Researcher: The target is an Fnip repeat-containing protein from Moumouvirus, possibly a single domain of it: MDFNDEKIKCISLDMDDNFNLPLQGIIMPNFERIKFGKNFNQPIGGCIPDSVREIIFGDRFNQSIENAIPNGVTKLIFGEDFNQPIKNFIPESVTFLEFGNNFNQPIENAIPDNVTYLVFGKNFKQSIRGNLPENLSYFSIRK

The starting design is a 75-residue minibinder: MRRRRRIIIFELILDKEEAEVALLEGSEEVQEFYQKMVEEARKNPDAEFTLEIFYDPEEDIVLLRATMEERRRRR

Where does it sit?

Modeller: Its second strand pairs with the target strand running from C10 to D14, while its helices cover neighbouring, largely hydrophobic loop residues. All structures and binding effects here are computed, not measured.

Researcher: Binder R42, in helix 2, forms a salt bridge with target E6, and loop residue A47 grazes target K9. What do R42H and A47D do together?

Modeller: Predicted binding is unchanged, so the parent sequence, our running best, stays. H42 hydrogen-bonds to target D5 and packs against D5 and I8, perhaps offsetting the lost bridge. D47 still only grazes K9.

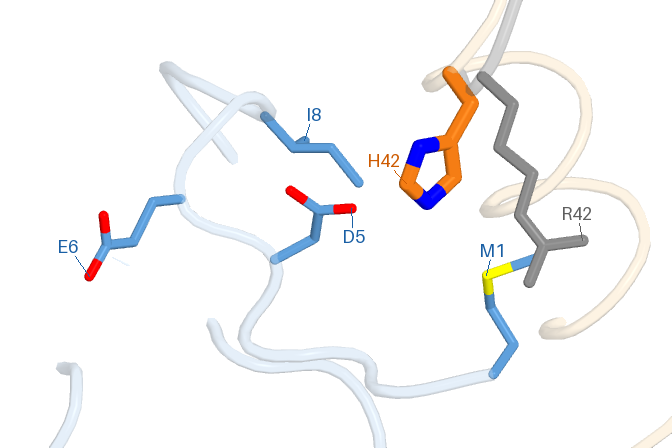
R42H near target M1, D5, E6 and I8, with the old side chain gray, the new orange and target residues blue. These views use one predicted model apiece and draw its polar contacts as dashes; only those that persist from model to model count as bonds in the text.

Researcher: Binder F54, in strand 2, rests on target D16, while L63, in strand 3, has no stable target contact. What about F54Y with L63I?

Modeller: Neither gain nor loss is predicted, and both are dropped. Y54 keeps the D16 contact, and I63 gains none.

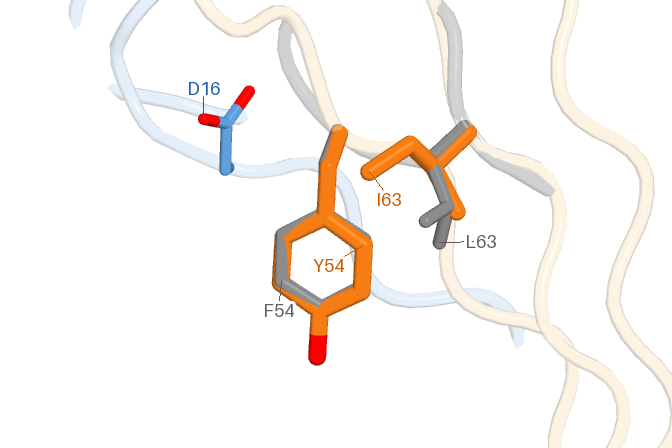
F54Y and L63I, with target D16.

Researcher: Suppose R42K alone replaces the arginine bridging to target E6?

Modeller: Binding is predicted to hold level, so arginine stays. Lysine merely brushes target M1, suggesting the bridge contributes little.

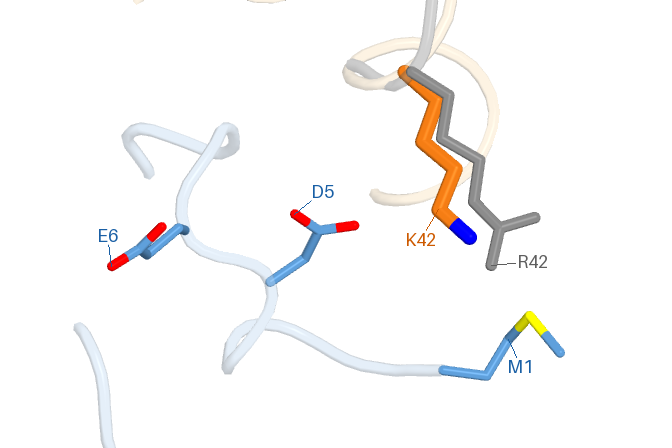
R42K near target M1, D5 and E6.

Researcher: Binder Y34, in helix 2, lies against target F3 and P29. How does Y34H fare?

Modeller: It makes no predicted difference and is set aside. Histidine contacts target F3 and I8 and hydrogen-bonds to the D2 backbone, possibly an even trade.

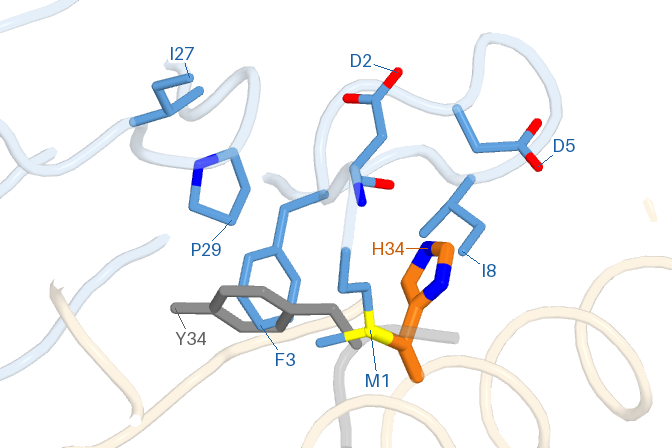
Y34H with target residues including D2, F3, I8 and P29.

Researcher: And E32D, at a helix 2 position without lasting target contact?

Modeller: Expected binding stays the same, as does the parent sequence. Aspartate keeps the charge and likewise finds no target partner.

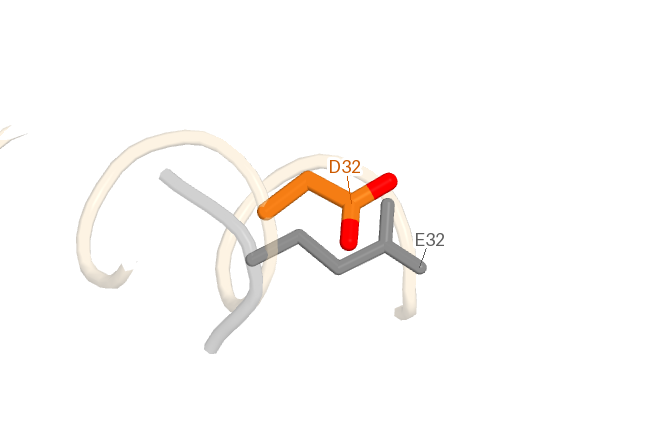
E32D, with no target residue close enough to draw.

Researcher: Binder E20, in helix 1, skims target L21. What does E20Y do?

Modeller: The variant is predicted to bind about equally and is not kept. The ring only skims target P22, apparently burying little surface.

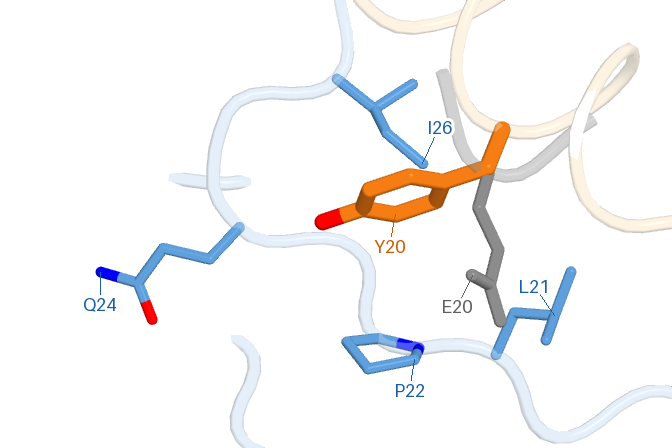
E20Y near target L21, P22, Q24 and I26.

Researcher: Binder A41, in helix 2, touches target I8. What about A41M?

Modeller: This is predicted to strengthen binding and enters the parent sequence. Methionine reaches target I11, its long, flexible side chain probably filling hydrophobic space that alanine cannot. Elsewhere, binder T50 gains contact with target D14, and binder Y34 leaves target F3.

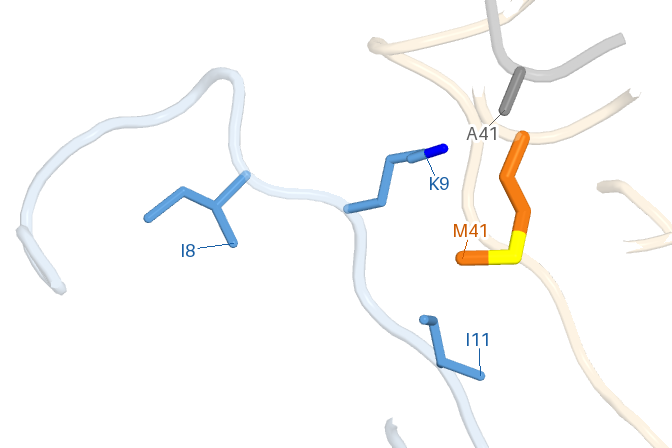
A41M near target I8, K9 and I11.

Researcher: Binder R73, in the tail, has no persistent target contact. Does R73H matter?

Modeller: Not to predicted binding, so it is dropped. Histidine does not engage the target either.

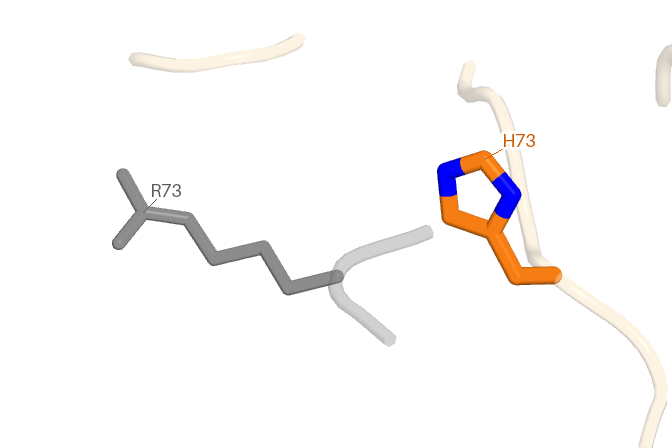
R73H, with the old binder overlaid on the new pose and no target residue near enough to draw.

Researcher: Binder L51, in strand 2, pairs backbones with target S12 and D14 and packs against L13 and F31. What happens with L51Y?

Modeller: It is predicted to weaken binding, so leucine stays. The variant cannot be placed reliably on the target. A bulkier, more polar ring may not fit this hydrophobic spot.

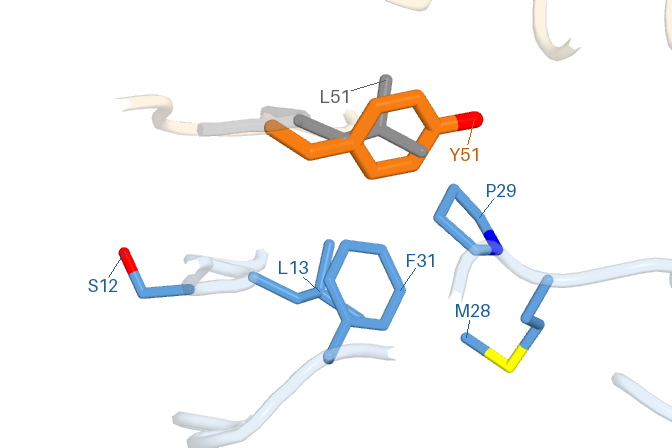
L51Y with target S12, L13, M28, P29 and F31.

Researcher: Binder E20 now rests against target L21. How about E20Q?

Modeller: Modelled binding holds steady, and glutamate remains. Glutamine makes the same contact, so the charge seems unimportant.

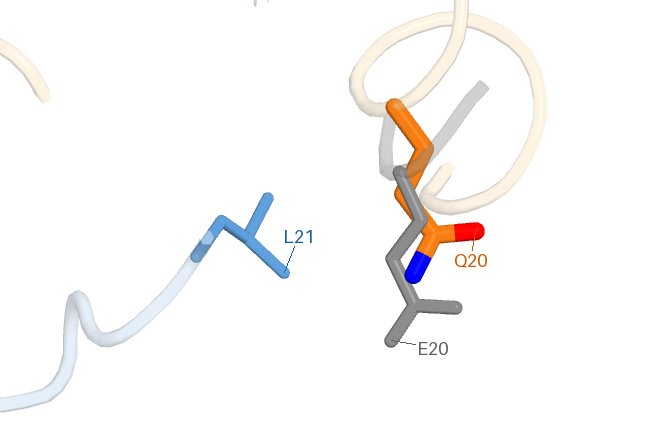
E20Q beside target L21.

Researcher: In strand 2, binder I53 contacts target L13 and F19 and pairs backbones with D14 and D16, while binder F54 lies on D16. What of I53P with F54M?

Modeller: Together they are predicted to strengthen binding greatly, and both carry forward. Proline, lacking an amide hydrogen, loses the D14 bond, but keeps the other contacts and adds target M15. M54 still lies on D16. Binder V62 now meets target L21, while binder T50 leaves D14. Proline's ring may hold the strand in a snugly fitting shape, but neither change can be credited alone.

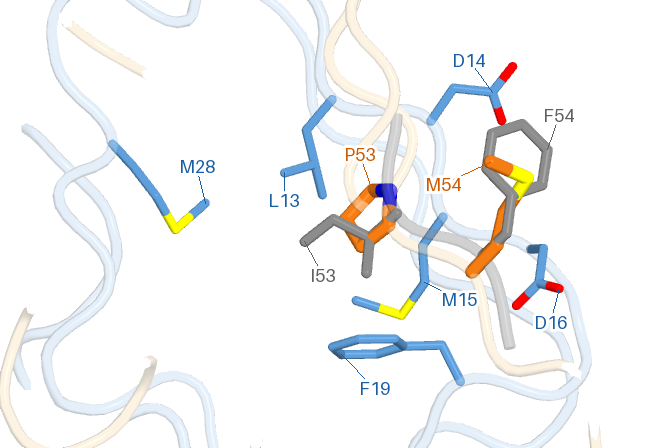
I53P and F54M near target L13, D14, M15, D16, F19 and M28.

Researcher: Binder V30, in helix 2, has no consistent target contact. And V30L?

Modeller: The prediction is stronger binding, so leucine joins the parent sequence. It packs against target G25, probably because its extra length spans the gap.

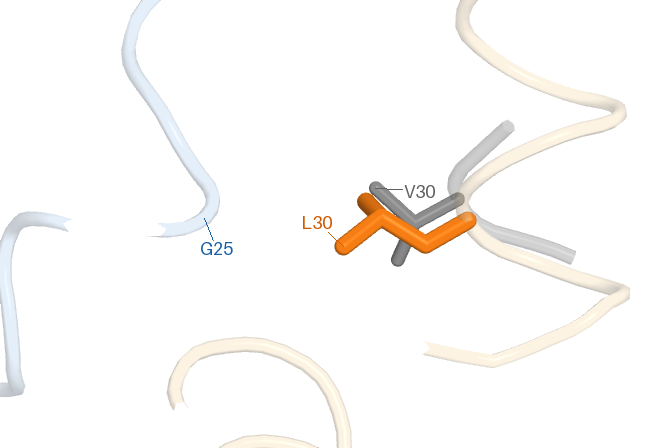
V30L beside target G25.

Researcher: Binder E52, in strand 2, just brushes target D14. What does E52Q bring?

Modeller: It is predicted to strengthen binding and is kept. Glutamine also just brushes D14, but removing a negative charge beside that aspartate may relieve repulsion. Binder L24 also gains a backbone hydrogen bond to target Q24.

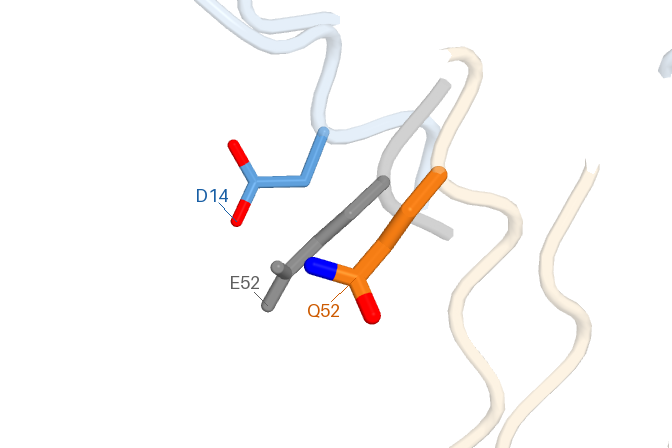
E52Q beside target D14.

Researcher: Binder E20 now grazes target L21 and P22, and binder E48, in strand 2, grazes target C10. What about E20D with E48P?

Modeller: The pair is predicted to weaken binding and is discarded. D20 grazes L21 and P48 grazes C10, while helix 1 actually gains packing, so the contacts don't explain it. Aspartate may destabilize the helix, or proline the strand.

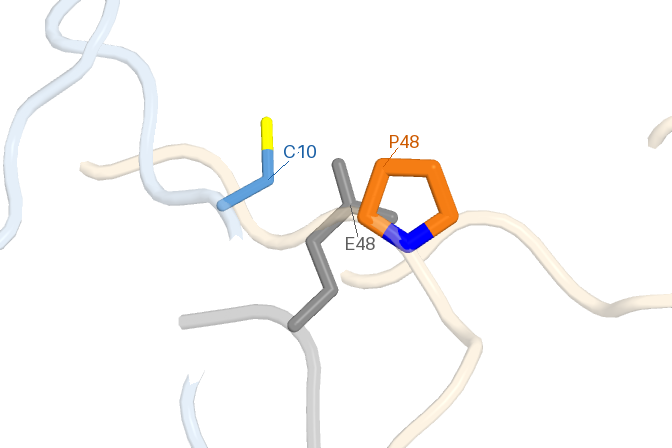
E48P beside target C10.

Researcher: Binder Y34 now hydrogen-bonds to the backbone of target G25 and I27 and packs against I26 and I27. What follows from Y34F?

Modeller: Weaker binding is predicted, so tyrosine stays. Phenylalanine contacts target I26 and P29, and the binder shifts, forming other backbone bonds to G25. These apparently cannot replace the anchoring by tyrosine's hydroxyl.

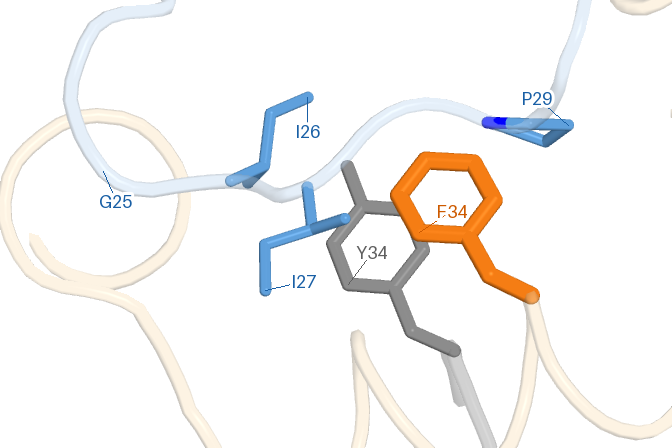
Y34F near target G25, I26, I27 and P29.

Researcher: Binder K16, in helix 1, scarcely reaches target L21. And K16R?

Modeller: Computed binding is much the same, and lysine remains. Arginine preserves both the charge and the marginal contact.

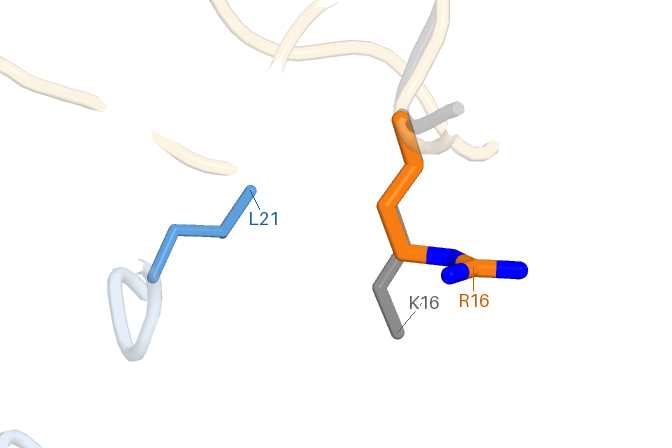
K16R beside target L21.

Researcher: Binder A47 skims target K9 and C10, and binder M54 rests on target D16. How do A47Q and M54W fare?

Modeller: They are predicted to weaken binding, and neither is kept. Q47 has no stable target contact, and W54 stays on D16. The binder shifts, with Y34 losing target I27 and M37 losing target P29 as both meet target M28. Tryptophan's bulk could be responsible, though its effect isn't isolated.

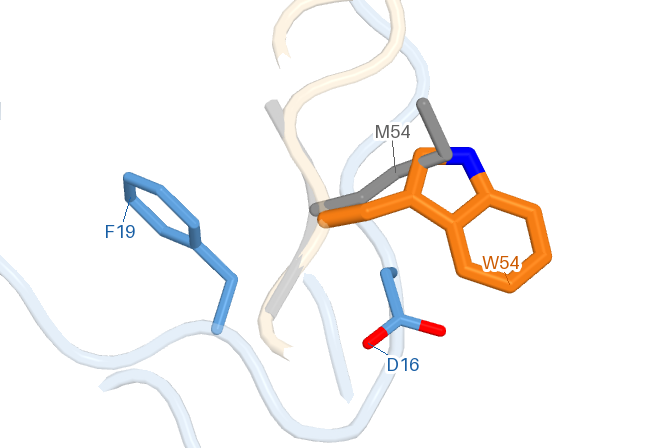
M54W near target D16 and F19.

Researcher: What about E20S, replacing the glutamate that grazes target L21 and P22?

Modeller: Serine is predicted to weaken binding and is dropped. It still grazes L21, but the pose moves, breaking the bonds from binder L24 to target Q24 and binder Y34 to target I27. Since tyrosine and glutamine are tolerated in earlier parent sequences, a short polar residue may support this helix less well.

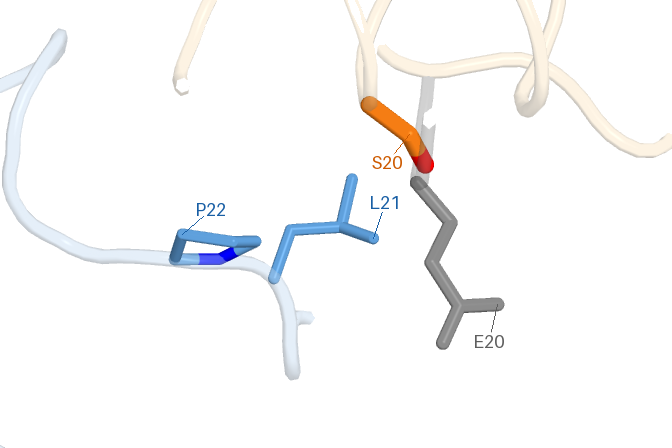
E20S near target L21 and P22.

Researcher: Binder F49, in strand 2, now pairs backbones with target C10 and S12 and lies against I11. What does F49M do?

Modeller: It leaves predicted binding level, so phenylalanine stays. Methionine keeps those contacts, suggesting an aromatic ring isn't essential.

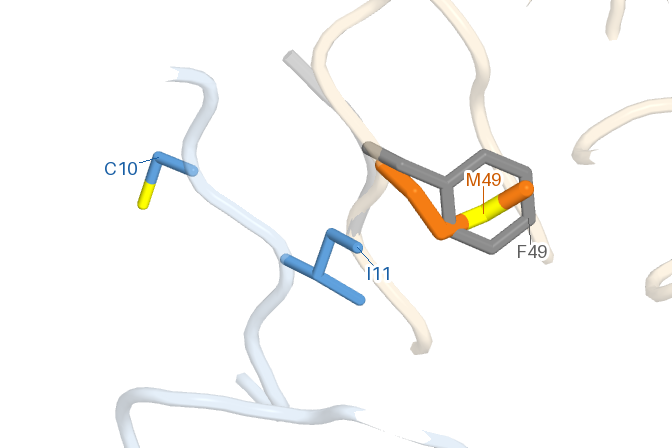
F49M near target C10 and I11.

Researcher: Which design is best overall?

Modeller: The one carrying V30L, A41M, E52Q, I53P and F54M, a combination predicted to strengthen binding greatly over the start, with a confidently modelled interface: MRRRRRIIIFELILDKEEAEVALLEGSEELQEFYQKMVEEMRKNPDAEFTLQPMYDPEEDIVLLRATMEERRRRR

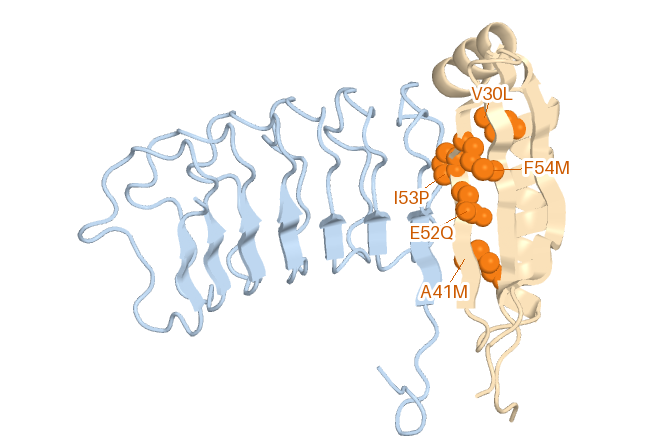
The final complex, with the target pale blue, the binder pale orange and side chains differing from the start as orange spheres.

Researcher: What does this target want from a binder?

Modeller: The predictions favor a strand that pairs with target C10 through D16 using binder positions 49, 51, 53 and 55. They favor phenylalanine or methionine at 49 against target I11, leucine at 51 against target L13 and F31, and neutral glutamine at 52 beside target D14. Proline at 53, accompanied by methionine at 54, suits the patch formed by target L13, M15, F19 and I26.

From the helices, they favor hydrophobic reach: M41 to target I11 and P29, and L30 toward target G25. Binder Y34 supplies a hydroxyl for the target loop's backbone, while binder L23, L24 and M37, never varied, add packing along that loop.

They disfavor tyrosine at 51, phenylalanine at 34 and serine at 20, along with the pairs E20D with E48P and A47Q with M54W.